Variants of a nanobody against a DUF721 domain-containing protein

The target is a DUF721 domain-containing protein from Bacteroidota, and the sequence modelled here may be only one domain of it.

Target sequence: MGKGNEYTLKEAIEAMLHAYKLDGKLSEVKLIGTWEKVMGPAIQKYTRKIFIRNRVLYVELASAVLREELSYGKSKIVQSLNEECGGQIIDDIVLT

The binder is a nanobody, a single antibody domain, and its starting sequence is the first template.

Starting binder sequence: DVQLVESGGGLVQPGGSLRLSCAASGRTSSIKYMGWFRQAPGKAREFVVAISWGGSTKDAVSLEGRFTISRDNAKNTVYLQINSLRPEDTAVYYCASTALDLGNFRIIDELMDYWGQGTLVTVSS

Predicted complex (target, then binder):
């Protein structure tokens, strides 16, 4: 009886933590899916790779001029992407 | 896709004025900014002026206020009024549009999604 209650509580906590992690992954997929909507098709054409790791969006761009220019507005890009997704999913962006 | 068609280019004398038009068609609801670039013979294309859907404008610093952009939202058309024309204003003028909120970015070609065919402005006596 007590063993079952202890495992049930631990299992409930673990399920809650798993659901939270899954929720975060779904939010990341949603944010990446909004890249073209927020940045436009021109920048999408220059985008080679895009992924999130540890709340940082990594974007590989095929144009050094574009990478340099976007680097001056990183905080606005982060804000726009988070706003489109209705949450605070990323804290920073790295342009490579 | 968005299609942009410029008109209004031509030959003008120094000190004259000209009004260019750019009509947008297609998926125009995606547009956040429309504007103008120009390319003089043998030179890189350079930013002139842009206007947002809400009427906010961004100007190139070097143009001394001689270039005025306006927008007719009902017609999805922007206009470029060029006053006090000088020979150095001779160029092909291109309309461009972007879905990107231009914010504080320096405006470069790579930020524009669609381009018109260009309209030639020649300033000579």
């Amino acid at each position: 009886m007590g063993k079952g209650n202890e495992y049930t509580l631990k299992e409930a906590i673990e399920a809650m933590l798993h659901a939270y992690k899954l929720d975060g992954k779904l939010s990341e997929v949603k944010l990446i899916g909004t890249w073209e909507k927020v940045m436009g098709p021109a920048i999408q054409k220059y985008t080679r790779k895009i992924f999130i790791r540890n709340r940082v969006l990594y974007v590989e761009l095929a144009s050094a001029v574009l990478r340099e220019e976007l680097s001056y507005g990183k905080s606005k890009i982060v804000q726009s992407l988070n706003e489109e997704c209705g949450g605070q999913i990323i804290d920073d962006i790295v342009l490579t | 896709d968005v299609q942009l068609v410029e008109s209004g280019g031509g030959l003008v004398q120094p000190g004259g004025s000209l009004r260019l038009s750019c009509a947008a068609s297609g998926r125009t609801s995606s547009i956040k900014y429309m504007g103008w670039f120009r390319q003089a013979p043998g030179k890189a294309r350079e930013f002139v002026v842009a206007i947002s859907w809400g009427g906010s404008t961004k100007d190139a610093v070097s143009l001394e206020g001689r270039f005025t952009i306006s927008r007719d939202n009902a017609k999805n058309t922007v206009y470029l009024q060029i006053n006090s024309l000088r020979p150095e204003d001779t160029a092909v003028y291109y309309c461009a549009s972007t879905a990107l909120d231009l914010g504080n970015f320096r405006i470069i070609d790579e930020l524009m999604d669609y381009w018109g065919q260009g309209t030639l402005v020649t300033v000579s006596s």

Nothing described here has been measured in a binding experiment; structures and effects alike are computed. Residues are numbered sequentially along each chain.

In the starting model the nanobody reaches the target through its third hypervariable loop, CDR3. Leu100 rests against target Met39 and Ile43, and Asp113 sits by Gly40 and Pro41 while hydrogen-bonding to the backbone of Ala42. Tyr114 also covers Pro41. Further along the target surface, Phe105 lies over Glu69, Leu70, Gly73 and Ile77, and Arg106 forms a salt bridge with Glu69, to which its backbone also hydrogen-bonds. Ile108 meets Val65 and Glu69, and Glu110 lies against Tyr46 and Leu66.

For the variant Leu100Gln + Glu110Ile, the predicted binding outlook is negative, and the template stands. Gln100 keeps Met39 and Ile43 and adds hydrogen bonds to the backbone of Val38 and Met39. Ile110 exchanges Tyr46 for Val65 while keeping Leu66. Elsewhere Phe105 loses Gly73 and Ile77, and Ile108 loses Glu69, which may outweigh the new contacts. The two mutations cannot be separated.

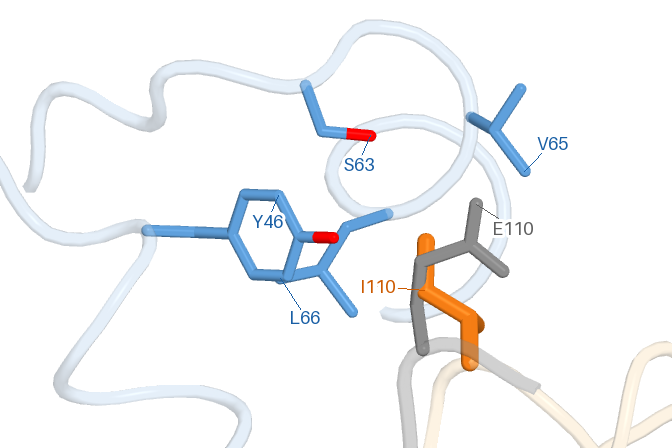
Close-up of Glu110Ile with target residues Tyr46, Ser63, Val65 and Leu66; the old side chain is gray, the new one orange and the target's residues blue. Dashes in these pictures mark polar contacts in a single prediction; a bond that most other predictions lack is treated as absent in the text.

The binder bearing Glu110Asp + Asp113Glu is predicted to engage the target far less tightly than the template, which is retained. In the template, Glu110 touches Tyr46 and Leu66, and Asp113 holds the Ala42 backbone beside Gly40 and Pro41. The variant has no reliable modelled placement, so its own contacts cannot be read. Both mutations keep the negative charge and change only side-chain length, so length probably matters at one or both positions.

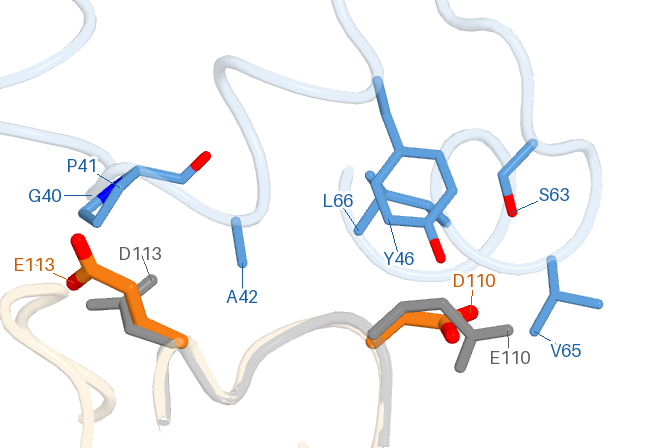
Close-up of Glu110Asp and Asp113Glu, laid onto the earlier design's pose, with target residues including Pro41, Ala42, Tyr46 and Leu66.

The variant Leu100Arg + Arg106Tyr + Asp113Arg + Tyr114Asn is expected to lose a great deal of affinity, and the template does not change. The mutations replace the side chains that meet Met39 and Ile43, Glu69, the Ala42 backbone and Pro41, respectively. The model finds no dependable pose. One likely contributor is Tyr106, which carries no positive charge to pair with Glu69, but the four changes are not resolved from one another.

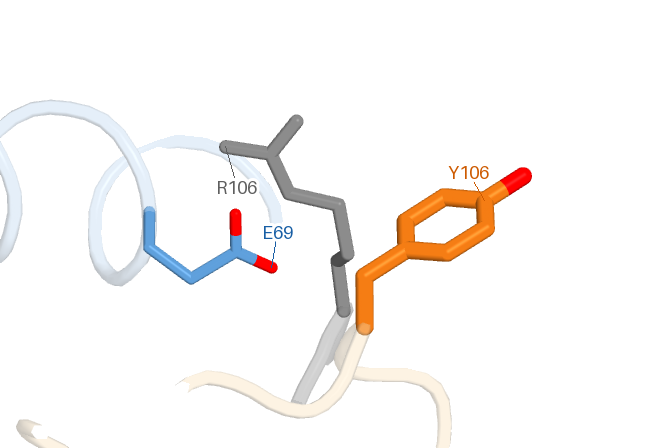
Close-up of Arg106Tyr, laid onto the earlier design's pose, with target residue Glu69.

The predicted consequence of Leu100Asp is strongly weakened binding, so the template stays. This mutation is tested alone, and the effect belongs to position 100. Leu100 offers a hydrophobic side chain to Met39 and Ile43; Asp100 is shorter and negatively charged, which probably suits those two residues poorly. The complex is no longer placed with confidence.

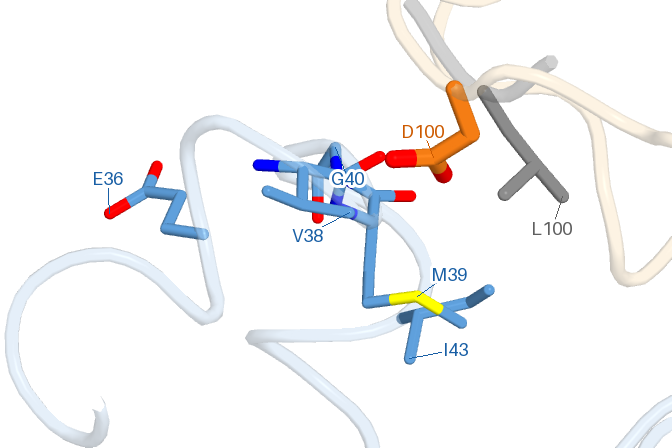
Close-up of Leu100Asp, laid onto the earlier design's pose, with target residues including Val38, Met39 and Ile43.

For the variant Ala99Pro + Leu100Gln + Ile108Thr + Met112Tyr, it is again binding to the target that is assessed, and the variant is predicted to bind far less strongly than the template, which is kept. Ala99 and Met112 make only marginal contact, near Val38 and Gly40 and near Ala42. Leu100 and Ile108 are more engaged, and both become polar, a plausible cost beside Met39, Ile43 and Val65. No trustworthy pose emerges, and the individual shares remain unknown.

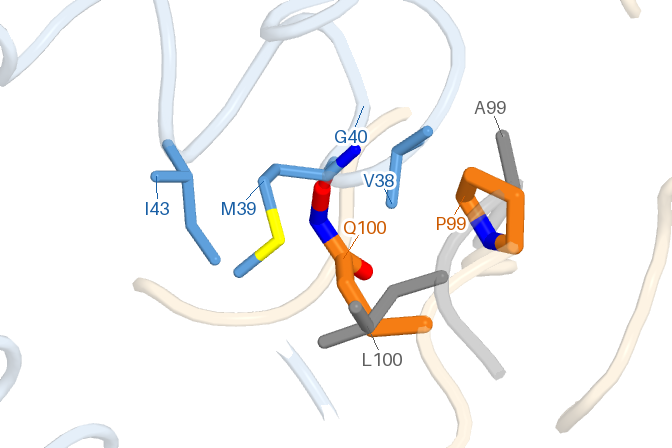
Close-up of Leu100Gln and Ala99Pro with target residues Val38, Met39, Gly40 and Ile43.

For Arg106Lys, the predicted binding outlook is positive, and this variant becomes the template. Lys106 keeps the backbone hydrogen bond to Glu69, and its side chain lies against the same residue, although the salt bridge seen with Arg106 is no longer modelled. The positive charge is retained, which fits an acidic neighbour, but the contacts do not explain why lysine should be better.

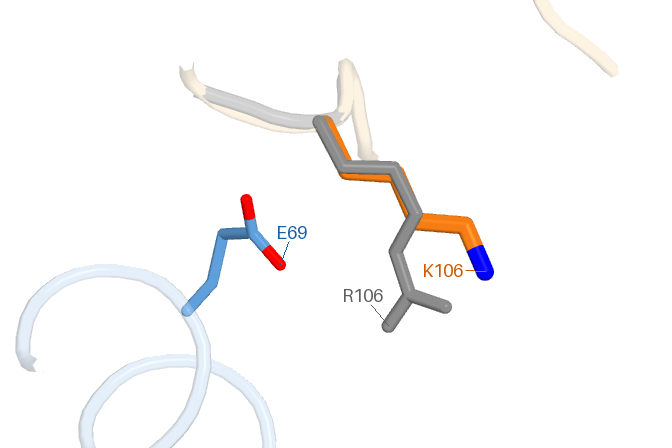
Close-up of Arg106Lys with target residue Glu69.

The binder bearing Lys106Arg + Ile108His is predicted to engage the target far less tightly than the template, which remains in place. Arg106 preserves the backbone hydrogen bond and the packing against Glu69. His108 gains a hydrogen bond to Glu69 but gives up Val65, where a more polar ring is probably less suitable than isoleucine. Leu100 gains Ile43, while Glu110 trades Tyr46 for a hydrogen bond to Ser63. These modest shifts do not account for so large a predicted loss.

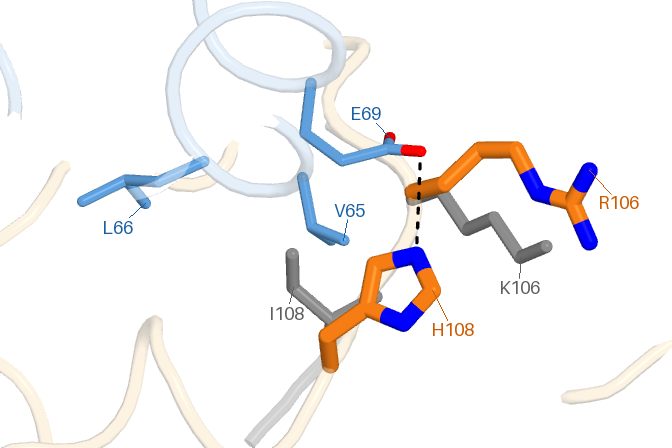
Close-up of Ile108His and Lys106Arg with target residues Val65, Leu66 and Glu69.

The Ala99Glu variant is expected to lose affinity for the target, and the template is unchanged. Ala99 is a small residue that lightly brushes Lys37, Val38 and Gly40. Glu99 instead lies on Pro41, and nearby contacts disappear: the salt bridge from Asp101 to Lys76, Asp113 against Gly40, and Tyr114 against Pro41. The larger, charged side chain probably disturbs its neighbours here.

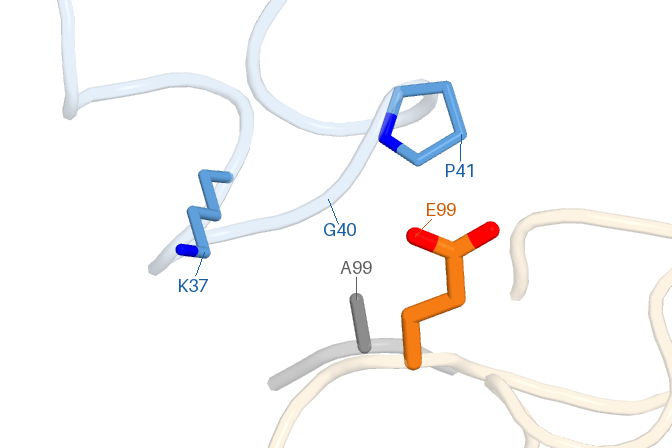
Close-up of Ala99Glu with target residues Lys37, Gly40 and Pro41.

The predicted consequence of Thr98Ala + Phe105Ile + Lys106Arg + Glu110Leu is strengthened binding, and the variant becomes the template. Position 98 has no steady target contact before or after. Ile105 keeps Glu69, Leu70 and Gly73 but not Ile77. Arg106 regains the salt bridge with Glu69, though its backbone hydrogen bond is absent. Leu110 covers Tyr46, Val65 and Leu66, and neighbouring Leu111 now reaches Ile43 and Leu66. Replacing a charge with a hydrophobic side chain at 110 may help, but the gain belongs to the set.

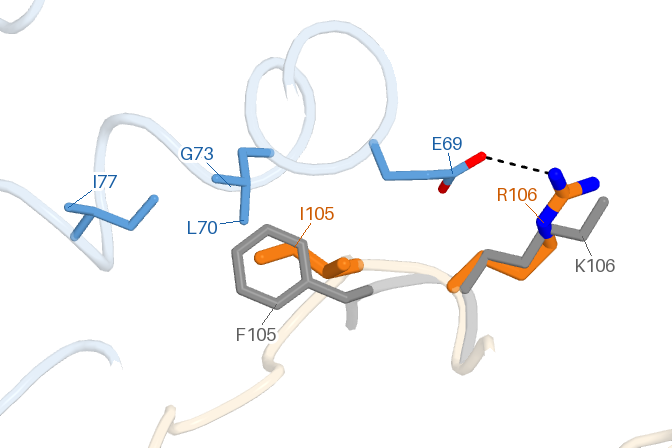
Close-up of Phe105Ile and Lys106Arg with target residues Glu69, Leu70, Gly73 and Ile77.

With Trp53Arg + Met112Phe, binding to the target is again the property assessed, and the variant is predicted to bind more strongly than the template, whose place it takes. Position 53, in CDR2, has no steady target contact with either residue, and position 112 only grazes Ala42 in both cases. Leu111 even loses its packing against Ile43 and Leu66. The contacts therefore do not explain the improvement, nor show which mutation matters.

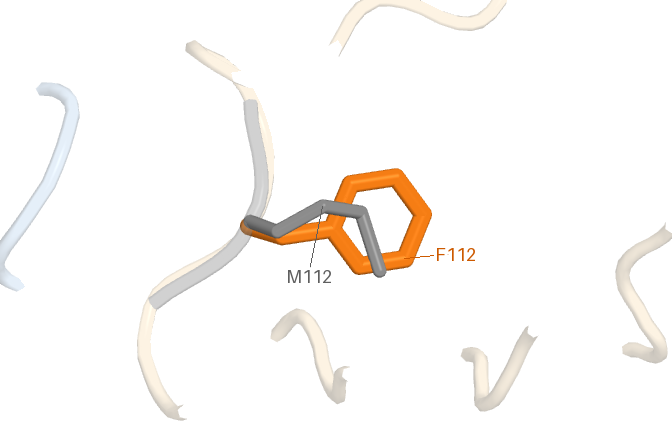
Close-up of Met112Phe, with no target residue close enough to be drawn.

For Leu100Trp + Leu110Phe + Leu111Phe + Asp113Leu, the predicted binding outlook is strongly negative, and the template holds. In it, Leu100 meets Met39, Leu110 meets Tyr46 and Leu66, Leu111 is peripheral, and Asp113 hydrogen-bonds to the Ala42 backbone. The variant has no reliable pose. Leu113 cannot make that side-chain hydrogen bond, a probable part of the loss, but three bulky aromatic replacements accompany it.

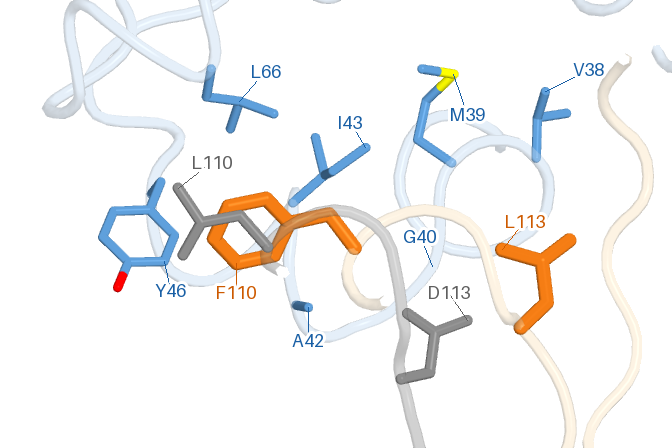
Close-up of Leu110Phe and Asp113Leu with target residues including Gly40, Ala42, Tyr46 and Leu66.

The binder bearing Asp101Glu + Leu110Lys is predicted to engage the target less tightly than the template, which is kept. Asp101 pairs with Lys76, whereas Glu101 finds no steady contact. Lys110 still touches Tyr46 and Leu66 and adds Ser63. Leu102 gains Lys76 and Ile77, while Ile105 exchanges Leu70 and Gly73 for Tyr72. Loss of the salt bridge to Lys76 is a likely cost, though the lysine at 110 may contribute.

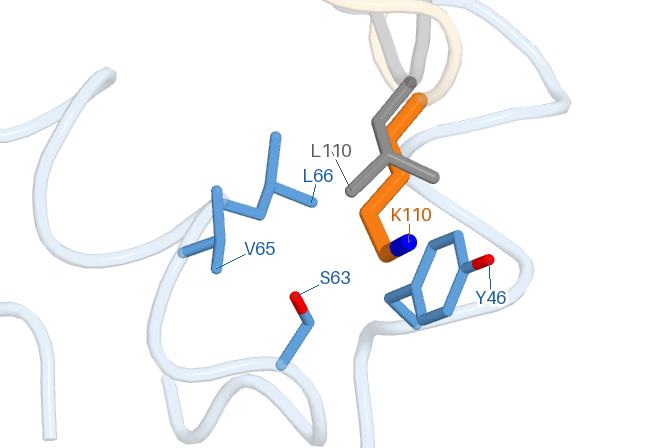
Close-up of Leu110Lys with target residues Tyr46, Ser63, Val65 and Leu66.

The Ile105His + Phe112Tyr variant is expected to lose affinity, and the template is retained. Ile105 spans Glu69, Leu70 and Gly73; His105 touches only Tyr72. Arg106 no longer packs against Glu69, while Leu102 gains Leu70 and Ile77. Tyr112 grazes Ala42 much as Phe112 does. The more polar histidine is probably a poorer partner for Leu70, but the pair is not separated.

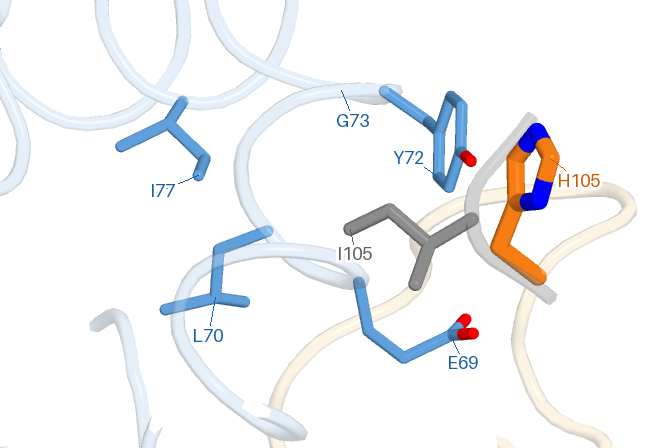
Close-up of Ile105His with target residues Glu69, Leu70, Tyr72, Gly73 and Ile77.

The predicted consequence of Ile105Ser + Arg106Val + Leu110Val + Leu111Phe is severely weakened binding, with the template unchanged. The first three positions supply contacts to Leu70 and Gly73, to Glu69, and to Tyr46 and Leu66; Leu111 is marginal. No dependable pose results. Val106 cannot form the salt bridge with Glu69, which probably contributes, but no single mutation can be held responsible.

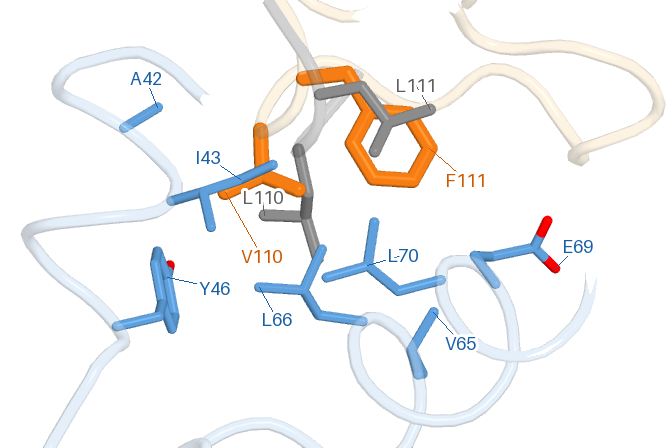
Close-up of Leu110Val and Leu111Phe with target residues including Ile43, Tyr46, Val65 and Leu66.

For the variant Leu100Met + Asp101Glu + Asn104Tyr + Ile105Arg, binding to the target is predicted to be about as strong as the template's, and the template is not replaced. Met100 keeps Met39 and adds Lys76 and Ile77. Glu101 retains the salt bridge to Lys76 and gains a backbone hydrogen bond to it. Tyr104 covers Tyr72 and Gly73. Arg105 gives up Leu70 and Gly73 but forms salt bridges with Glu68 and Glu69 and a hydrogen bond to Tyr72. The new charge pairs may offset the lost hydrophobic contact.

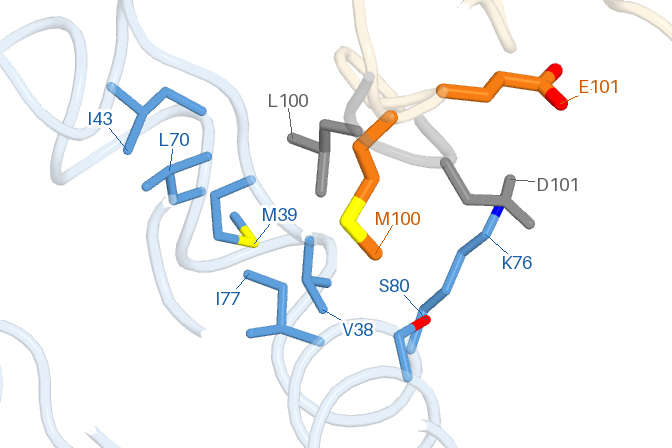
Close-up of Leu100Met and Asp101Glu with target residues including Met39, Leu70, Lys76 and Ile77.

The Leu100Ser + Ile105Leu + Leu110Ile + Asp113Leu variant is predicted to bind far less strongly than the template, which stands. Ser100 is smaller and more polar than the leucine facing Met39, and Leu113 lacks the polar group that holds the Ala42 backbone; the latter is a likely contributor. The changes at 105 and 110 are conservative. The model gives no credible pose, so the shares cannot be divided.

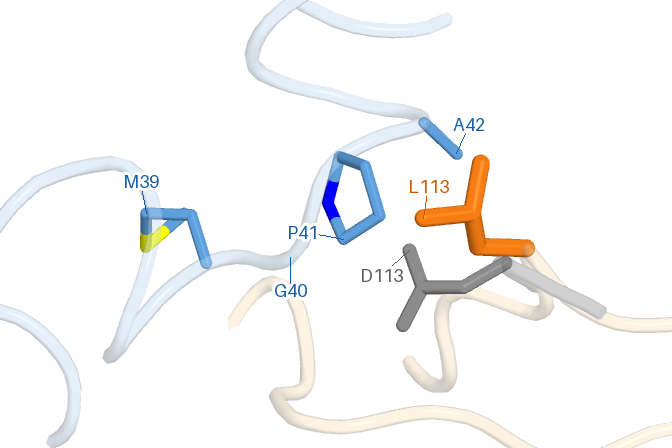
Close-up of Asp113Leu, laid onto the earlier design's pose, with target residues Met39, Gly40, Pro41 and Ala42.

The best design overall is thus the template established by Trp53Arg + Met112Phe. Relative to the start it also carries Thr98Ala, Phe105Ile and Glu110Leu, with arginine again at 106, and it is predicted to bind far better than the starting nanobody.

Final binder sequence: DVQLVESGGGLVQPGGSLRLSCAASGRTSSIKYMGWFRQAPGKAREFVVAISRGGSTKDAVSLEGRFTISRDNAKNTVYLQINSLRPEDTAVYYCASAALDLGNIRIIDLLFDYWGQGTLVTVSS

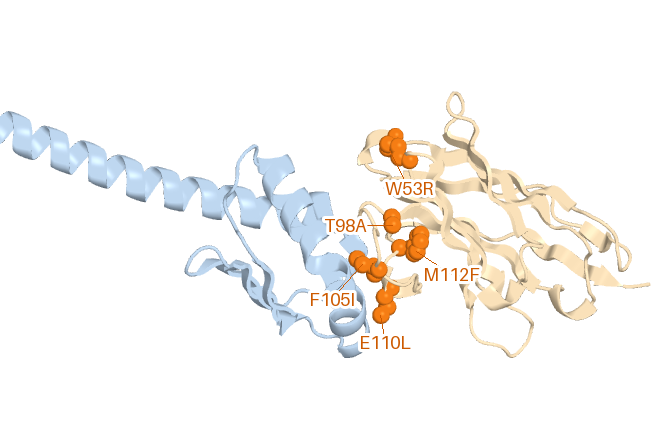
The whole final complex, with the target pale blue, the binder pale orange and the side chains that differ from the start shown as orange spheres.

Taken together, the predictions favor a CDR3 that matches hydrophobic and charged parts of the target separately. Position 100 wants a hydrophobic side chain of moderate size against Met39: aspartate alone is strongly unfavorable, and methionine is tolerated within a neutral set. Position 110 appears to favor leucine beside Tyr46 and Leu66, although its gain comes in company and the other residues tried there, isoleucine included, occur only in losing combinations. Position 106 should stay positive to face Glu69; arginine and lysine both appear in improved designs. Asp113 is best kept for the Ala42 backbone, since every set that replaces it is predicted to fall far behind, though none isolates it. Ile108 is likewise best left hydrophobic, with the same reservation.

Position 105 suits isoleucine over Leu70 and Gly73, and arginine is tolerated when other changes accompany it. Position 101 needs an acid that reaches Lys76, which aspartate does more consistently than glutamate. Position 99 should remain small, as glutamate alone is harmful. The predictions advise against placing a negative charge at 99 or 100 and against removing the positive charge at 106. The benefit of the changes at 53 and 112 remains unexplained by contacts, and offers no rule to carry elsewhere.